The target here is a SnoaL-like domain protein from Planctomycetota, and the sequence shown may be one domain of a longer protein. The binder is a nanobody. Everything below about structure and binding is computational inference, not laboratory observation.

Target sequence: MKQYQFIDGLSPAIDTMVTKNVIDFLDEDCILQPGNATPVRGHAAITEVFDNLYAQIQSIKHNIIDDFAVNNSAVYRGTVTYKRFDGSLLTVPFCDVFKIKNNLISEYNIYIDWHQLFVA

Starting nanobody: DVQLVESGGGLVQPGGSLRLSCAASESIFRNYAMAWYRQGPGEQRELVAVIFKTGDTWYADSVKGRFTISRDNAKNMVYLLMSNLRPEDTAVYYCNRAFFTPWGQGTQVTVSS

Folding the sequences together gives this model.
Amino acid sequence: MKQYQFIDGLSPAIDTMVTKNVIDFLDEDCILQPGNATPVRGHAAITEVFDNLYAQIQSIKHNIIDDFAVNNSAVYRGTVTYKRFDGSLLTVPFCDVFKIKNNLISEYNIYIDWHQLFVA
Amino acid sequence: DVQLVESGGGLVQPGGSLRLSCAASESIFRNYAMAWYRQGPGEQRELVAVIFKTGDTWYADSVKGRFTISRDNAKNMVYLLMSNLRPEDTAVYYCNRAFFTPWGQGTQVTVSS
Repeated sequence: MKQYQFIDGLSPAIDTMVTKNVIDFLDEDCILQPGNATPVRGHAAITEVFDNLYAQIQSIKHNIIDDFAVNNSAVYRGTVTYKRFDGSLLTVPFCDVFKIKNNLISEYNIYIDWHQLFVA
Repeated sequence: DVQLVESGGGLVQPGGSLRLSCAASESIFRNYAMAWYRQGPGEQRELVAVIFKTGDTWYADSVKGRFTISRDNAKNMVYLLMSNLRPEDTAVYYCNRAFFTPWGQGTQVTVSS
């Protein structure tokens, strides 16, 4: 049995493109590290990050390949496919490293190369 | 102290339908996302469908378009309507609160001609 099985719901939540569904997994003081971008803290700032992403894409879909946990950390890796508004698709690998506090995500570290998504 | 009881499984022919039910103690459903998992013979347990507190749903690719998850908060029930069933849908199906362990007993679905 997985130690932090609740994280199974995070990728499905993100794929709904409804930011509230994602925020419900996060501690009030959660730190989001979105790739190489400046990290942000708290529900309000993280909401802005997800709302901004969702405004730039038509859809998003995760495919989880592996997950594991040790102590208060969990790792989920796989691929994510973005559909742009022109209908084009981009699939890239990703790895998320989480810290957990009180059955909520306290650190959300996203290792992904978004370069191709945001350049023509 | 939290009791989740799955029911509605059975033997069905390919192309058939079943509706699974999940009952829980009062009010607990309103505060959580609810999910269905399944475990086939010799397989790992896989996430099949989710219904979030908002009412938004998610489905695994293997069941999308064939399965529908729903909830009735007044009755504290979650349902999984399974249509156009295939032999590969044969599994023990488990309802789950917010992806939480421990698991219930599950309900067996067998799709065989």

Residues are numbered sequentially along each chain, so the nanobody numbers don't follow an antibody scheme.

The starting design is modelled against the target's N-terminal helical region, roughly Gln5 to Phe25. CDR2 supplies much of the contact. Its Phe52 reaches into a pocket lined by the target's Pro12, Ala13, Thr16, Asn21 and Phe25. Around it, Thr54 and Asp56 both hydrogen-bond to Asn21, Trp58 covers Pro12, and Lys53 forms a salt bridge with Asp24 despite having the target's Lys20 nearby.

CDR3 adds Phe99, which lies against Phe6 and Phe25. The nanobody's framework joins in too: Tyr37 touches Gln5 and hydrogen-bonds to Asp8, Leu47 also meets Asp8, Trp103 covers Met1 and Gln5, and Asp61 pairs with Lys61.

Each mutant below is compared with the parent, meaning the best design so far. An edit is carried forward only if its mutant becomes the new parent.

### Thr54Ile with Phe99Tyr

With Thr54Ile and Phe99Tyr, the predicted affinity of the binder for the target falls. In CDR2, Thr54 had held Asn21 through a hydrogen bond and direct contact; Ile54 leans on Lys20 instead. In CDR3, Tyr99 keeps Phe6 but swaps Phe25 for Asn103. Isoleucine's side chain can't hydrogen-bond, which may contribute, but the two edits came together and neither can be blamed alone. The parent stays.

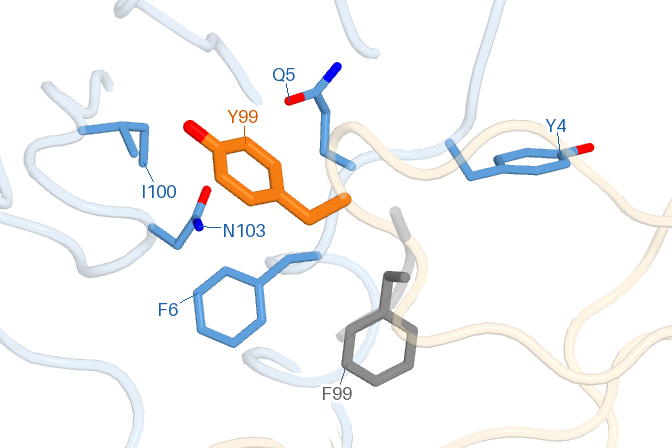
The target bound by the Phe99Tyr variant, with the old side chain in gray, the new one in orange and target residues, including Phe6 and Asn103, in blue. These views use one predicted model apiece and draw its polar contacts as dashes; some don't hold up in repeat predictions, and the text doesn't count them.

### Asp56Tyr

For the Asp56Tyr variant, the predicted binding affinity declines sharply. Asp56, in CDR2, touches Thr16 and hydrogen-bonds to Asn21. Tyr56 gives up both and settles against Val18, while the framework's Tyr37 loses Gln5. A large aromatic ring is probably a poor substitute for a small acid beside these polar target residues.

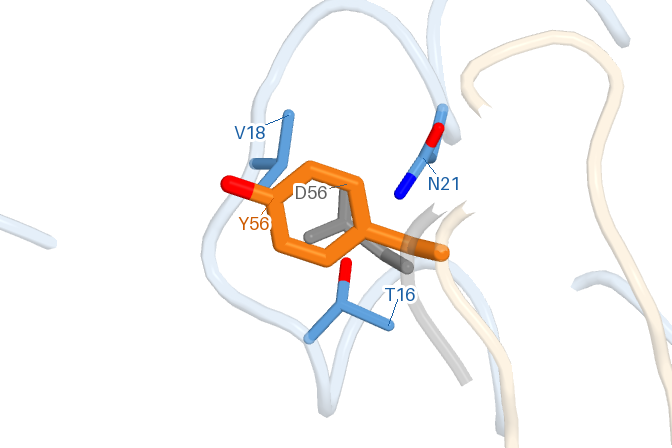
The target bound by the Asp56Tyr variant, with Thr16, Val18 and Asn21 drawn.

### Asp56Ser

Following Asp56Ser, the complex shows much weaker predicted binding. Serine is small and polar, like aspartate, but carries no charge. The model doesn't place Ser56 reliably, so the parent's links to Thr16 and Asn21 can't be counted on. Small size and polarity alone seem not to be enough here.

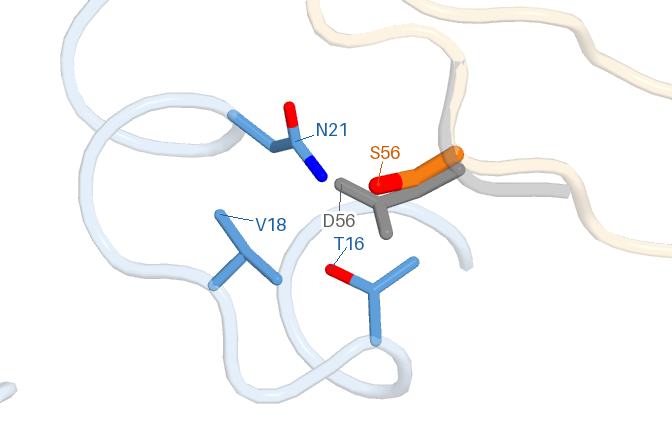
The target bound by the Asp56Ser variant, with Thr16, Val18 and Asn21 drawn.

### Thr101Leu

With Thr101Leu, the predicted affinity for the target falls a long way. Thr101, in CDR3, only grazes the target's Met1, and Leu101 finds no lasting partner. Nearby, Trp103 lets go of Met1 as well. These are thin contacts to lose, and they don't explain a drop of this size.

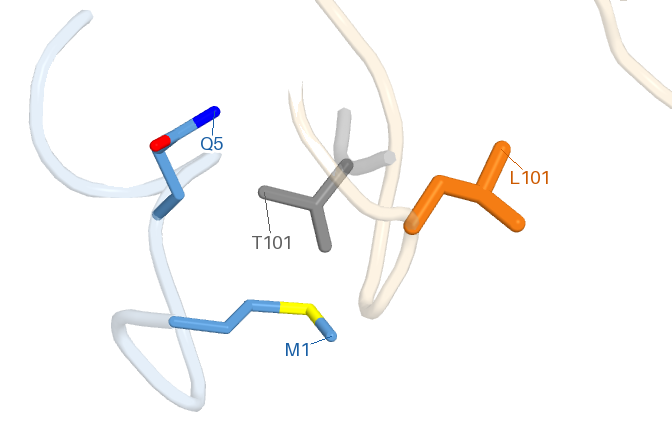
The target bound by the Thr101Leu variant, with Met1 and Gln5 drawn.

### Phe52Ile

For the Phe52Ile variant, the predicted affinity declines severely. Phe52 is the parent's most connected CDR2 residue, meeting Pro12, Ala13, Thr16, Asn21 and Phe25. Ile52 is still greasy, but the model can't settle where it goes. The likely shortfall is the aromatic ring, which isoleucine lacks.

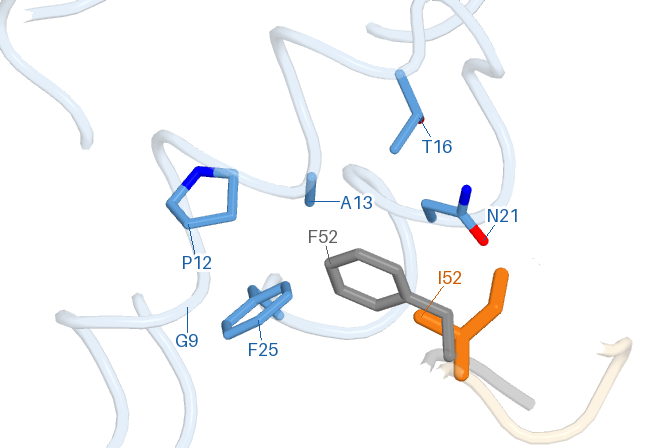
The Phe52Ile variant laid onto the earlier design's pose, with target residues including Pro12, Thr16 and Phe25 drawn.

### Phe52Leu with Ala98Leu

Following Phe52Leu and Ala98Leu, the complex shows heavily impaired predicted binding. Phe52 had filled the CDR2 pocket, while Ala98, in CDR3, merely brushed Phe6. Neither new leucine has a dependable position. Losing the ring at 52 is a plausible cause, but this mutant can't separate it from the added bulk at 98.

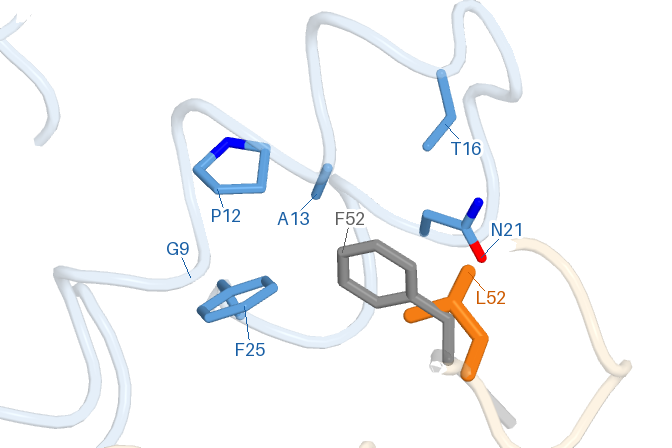
The Phe52Leu edit laid onto the earlier design's pose, with target residues including Pro12, Thr16 and Phe25 drawn.

### Thr54Ser

With Thr54Ser, the predicted affinity of the binder falls, though less drastically than in the mutants just before it. Ser54 keeps the hydrogen bond to Asn21 but loses the closer side-chain contact. Tyr37 also drops Gln5, and Trp103 drops Met1. Serine lacks threonine's methyl group, so the hydrogen bond alone may not do the whole job.

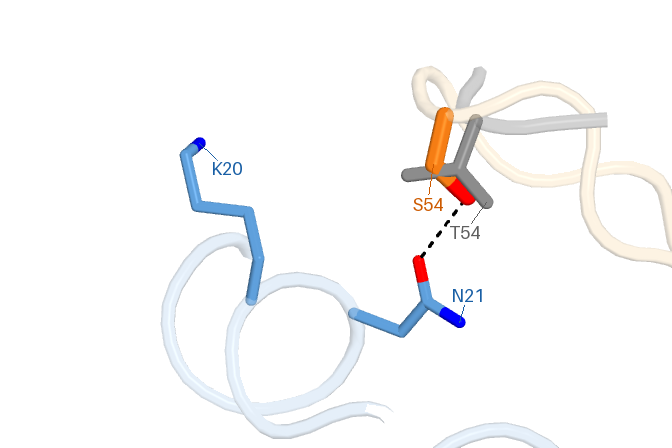
The target bound by the Thr54Ser variant, with Lys20 and Asn21 drawn.

### Trp58Met

For the Trp58Met variant, the predicted affinity declines steeply. Trp58, at the edge of CDR2, lies against the target's Pro12. Met58 is hydrophobic too, but its placement is uncertain. Proline often pairs well with aromatic rings, and a flexible methionine probably can't replace that broad surface.

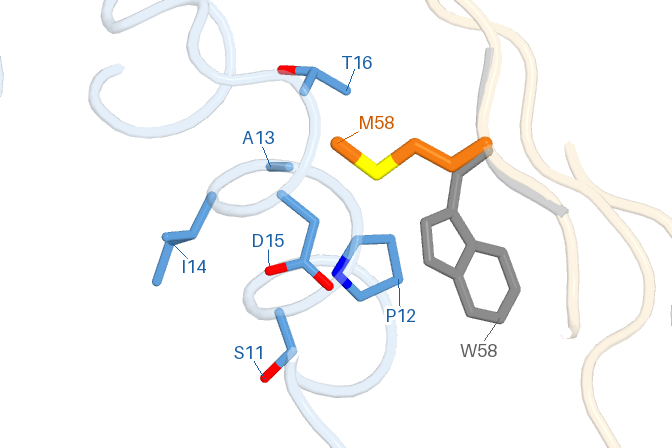
The Trp58Met variant laid onto the earlier design's pose, with target residues including Pro12, Ala13 and Thr16 drawn.

### Asp56Arg

Following Asp56Arg, the complex shows far weaker predicted binding. The edit replaces a short acid with a long base at the spot that serves Thr16 and Asn21. No trustworthy position emerges for Arg56. Reversing the charge and adding length both plausibly hurt, especially with the target's Lys20 in the neighborhood.

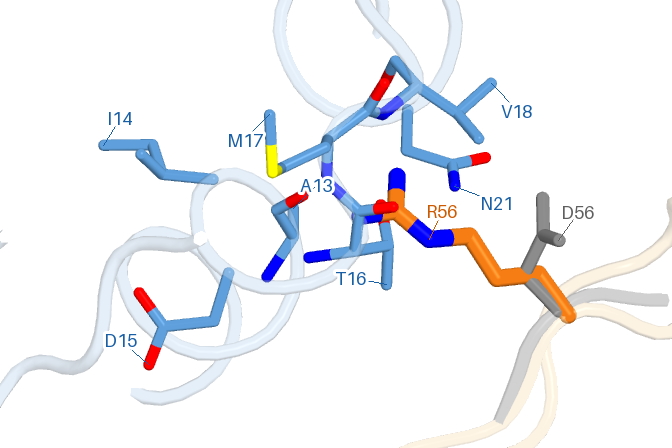
The Asp56Arg variant laid onto the earlier design's pose, with target residues including Thr16, Val18 and Asn21 drawn.

### Phe52Leu

With Phe52Leu on its own, the predicted affinity falls by a wide margin. This isolates one half of an earlier pair: leucine at 52 is damaging without any change at 98. As with isoleucine, the side chain has no clear resting place in the pocket, which again suggests that greasiness without a ring falls short.

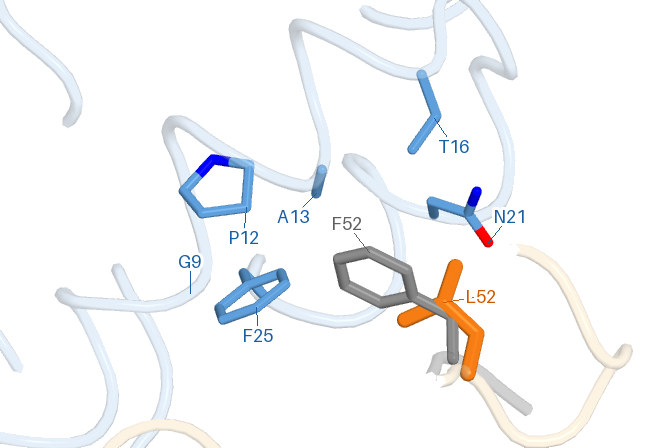
The Phe52Leu variant laid onto the earlier design's pose, with target residues including Ala13, Asn21 and Phe25 drawn.

### Thr54Asn

For the Thr54Asn variant, the predicted affinity declines strongly. Asparagine can hydrogen-bond, just as threonine can, yet the model gives Asn54 no firm position against the target's Asn21. It is larger and more polar than threonine and has no methyl group, so it may suit this compact spot poorly.

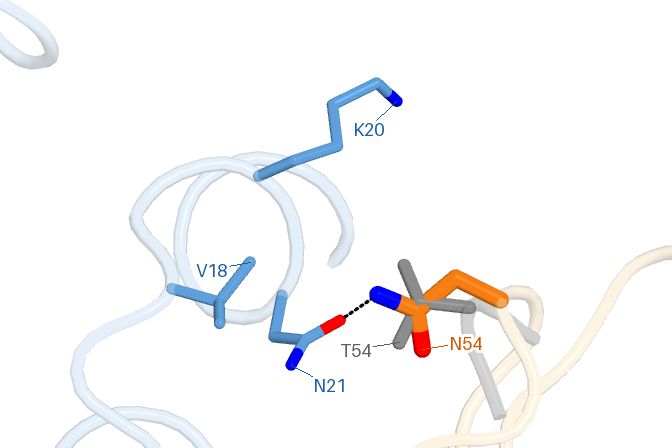
The target bound by the Thr54Asn variant, with Val18, Lys20 and Asn21 drawn.

### Asp56Leu

Following Asp56Leu, the complex shows badly impaired predicted binding. Leucine is not much bigger than aspartate, but it has neither charge nor hydrogen-bonding groups in its side chain. It can't replace the bond to Asn21, and its location is unsettled. A greasy residue looks out of place here.

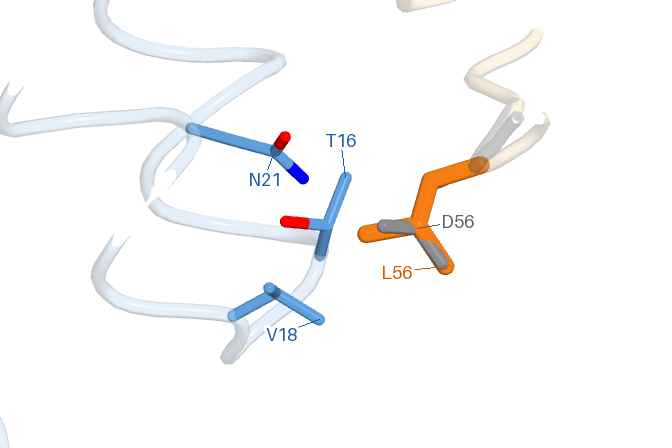
The Asp56Leu variant laid onto the earlier design's pose, with Thr16, Val18 and Asn21 drawn.

### Phe52Glu

With Phe52Glu, the predicted affinity of the binder falls dramatically. A charged side chain now faces a pocket that includes Pro12, Ala13 and Phe25, and the model finds no convincing position for it. Burying a charge among hydrophobic residues is usually costly, which fits the result.

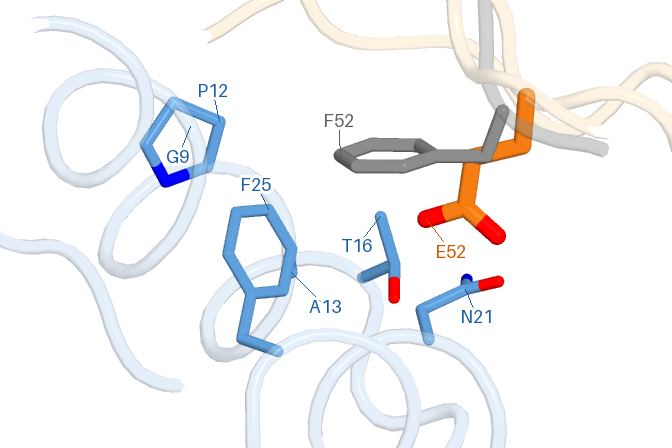
The Phe52Glu variant laid onto the earlier design's pose, with target residues including Pro12, Ala13 and Phe25 drawn.

### Phe52Leu with Trp58Val

For the variant with Phe52Leu and Trp58Val, the predicted affinity declines greatly. Both CDR2 aromatics that meet Pro12 are gone, and neither replacement is placed with any certainty. Leucine at 52 is already harmful alone, so this mutant can't show how much Val58 adds.

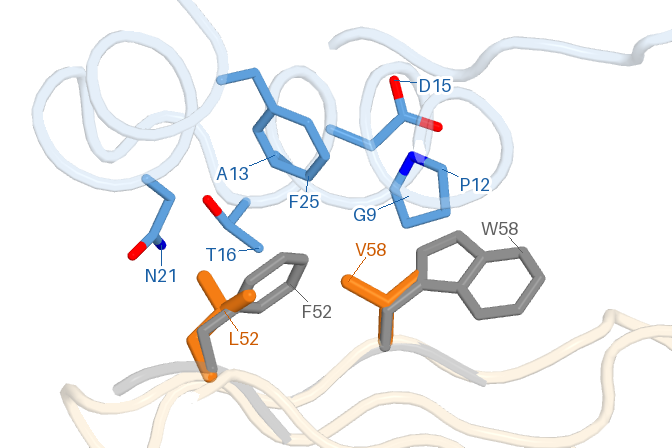
The variant with Phe52Leu and Trp58Val laid onto the earlier design's pose, with target residues including Pro12, Thr16 and Phe25 drawn.

### Phe99Leu

Following Phe99Leu, the complex shows much poorer predicted binding. In CDR3, Leu99 still reaches Phe6 but not Phe25. Lys53 gains closer contact with Asp24, while Tyr37 loses Gln5 and Trp103 loses Met1. The smaller, ringless side chain covers less of the target, though that may be only part of the story.

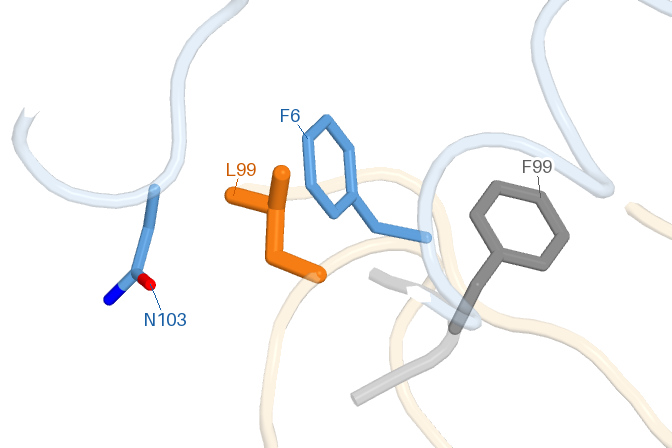
The target bound by the Phe99Leu variant, with Phe6 and Asn103 drawn and the old binder laid onto the new pose.

### Phe99Gly

With Phe99Gly, the predicted affinity for the target rises. Gly99 has no side chain: the contacts with Phe6 and Phe25 vanish, leaving a faint touch on Tyr4. Tyr37 also loses Gln5, while Lys53 gains contact with Asp24. On contacts alone this should look worse, so they don't explain the gain. Glycine's freedom to let the loop settle differently is one possibility.

Phe99Gly is carried forward, and this mutant is the new parent.

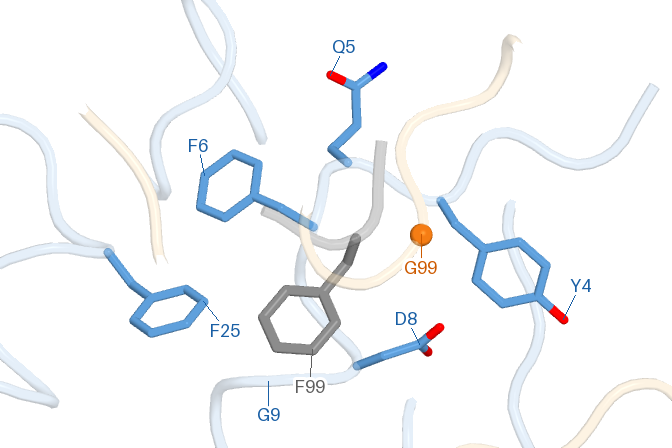
The target bound by the Phe99Gly variant, with target residues including Tyr4, Phe6 and Phe25 drawn.

### Asp56Glu

For the Asp56Glu variant, built on the Gly99 parent, the predicted affinity declines markedly. Asp56 hydrogen-bonds to Asn21 in this parent. Glu56 keeps the negative charge but loses that bond and lies against Val18. Since glutamate is just one carbon longer, length appears to matter as well as charge.

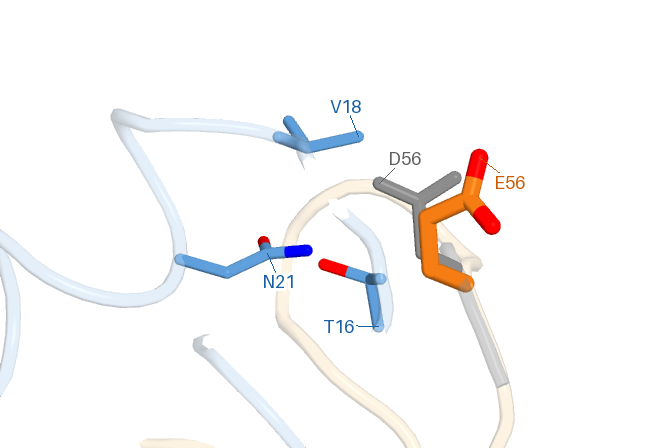
The target bound by the Asp56Glu variant, with Thr16, Val18 and Asn21 drawn.

### Ala33Pro with Ala98Met

Following Ala33Pro and Ala98Met, the complex shows improved predicted binding. In CDR1, Ala33 had only skimmed Phe25, and Pro33 makes no lasting contact. In CDR3, Met98 keeps Ala98's contact with Phe6 and adds Asp8. Tyr37 regains Gln5 and Asp56 regains Thr16, while Val50 loses Pro12. Methionine's longer hydrophobic side chain may help, but the edits weren't tested apart.

Both are carried forward alongside Gly99, giving a new parent.

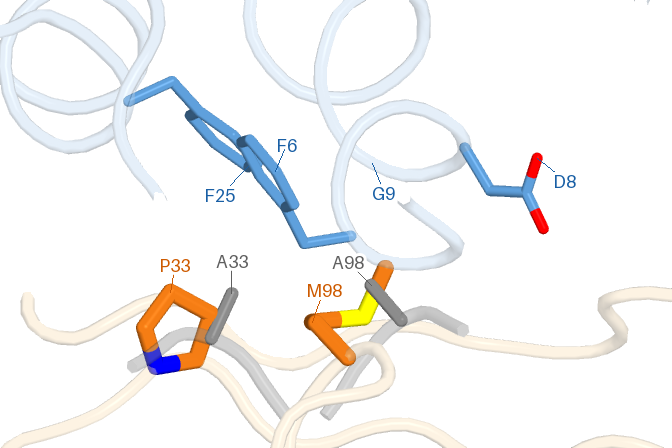
The target bound by the variant with Ala98Met and Ala33Pro, with Phe6, Asp8, Gly9 and Phe25 drawn.

### Thr54Ile with Asp56Pro

With Thr54Ile and Asp56Pro, the predicted affinity falls heavily. Ile54 reaches Asn21 only through a backbone hydrogen bond and loses Lys20. Pro56 keeps Thr16 but not the bond to Asn21. Met98 gains Gly9, yet Tyr37 loses its bond to Asp8, Phe52 loses Phe25, and Lys53 loses contact with Asp24. Two polar side chains gone at once may explain much of this, but their shares can't be separated.

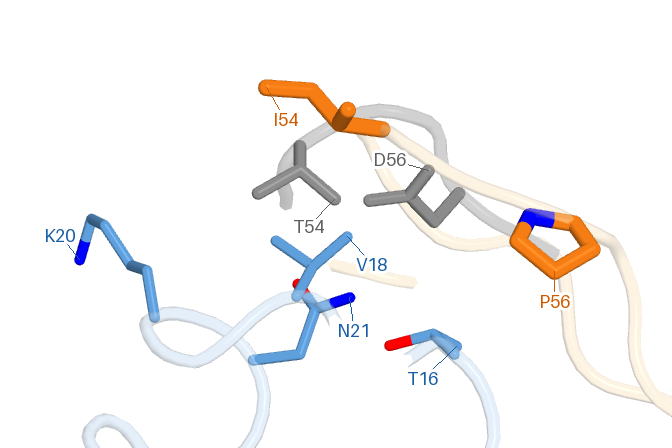
The target bound by the variant with Thr54Ile and Asp56Pro, with Thr16, Val18, Lys20 and Asn21 drawn.

### The final design

The best design is therefore the parent of that last mutant. It carries Ala33Pro, Ala98Met and Phe99Gly, and its predicted binding is far better than the starting nanobody's.

Final nanobody: DVQLVESGGGLVQPGGSLRLSCAASESIFRNYPMAWYRQGPGEQRELVAVIFKTGDTWYADSVKGRFTISRDNAKNMVYLLMSNLRPEDTAVYYCNRMGFTPWGQGTQVTVSS

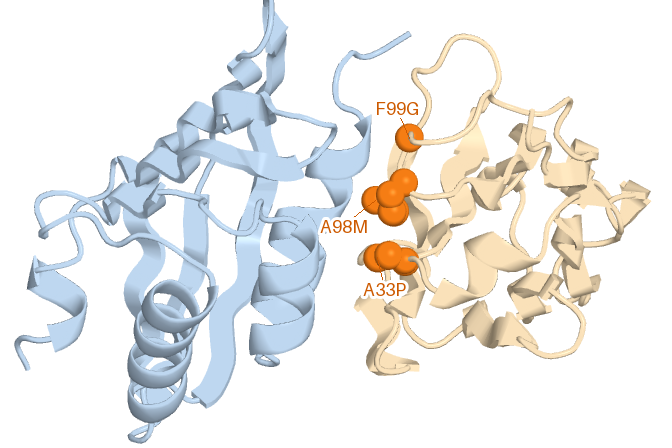
The whole final complex, with the target in pale blue, the binder in pale orange and the side chains that differ from the start as orange spheres.

### What this target wants from a binder

The predictions favor a CDR2 that pairs aromatic rings with small, precise polar groups. At 52, they favor phenylalanine in the pocket around Pro12, Ala13, Thr16, Asn21 and Phe25; isoleucine, leucine and glutamate all do far worse. At 58, they favor tryptophan over Pro12. Methionine fails there alone, while valine was tried only beside a harmful edit.

Near Asn21, they favor threonine at 54, with serine a milder loss than asparagine. Isoleucine appeared only in losing pairs, so its own cost is unclear. At 56, they favor aspartate, short and acidic. Tyrosine, serine, arginine, leucine and glutamate all fall far behind, and proline did so in a pair.

In CDR3, glycine is favored at 99 over phenylalanine and leucine, for reasons the contacts leave open; tyrosine lost there only in a pair. Methionine at 98 is promising against Phe6 and Asp8, but its benefit is tied to proline at 33. Threonine at 101 is best kept.

Other contacts in the final model went untested by direct edits: Lys53 with Asp24, Asp61 with Lys61, and Tyr37 and Leu47 with Asp8. Their charges and polarity suit their partners, so keeping them is a sensible default, not a demonstrated need. The main things to avoid are ringless or charged side chains at 52 and any replacement of the short acid at 56.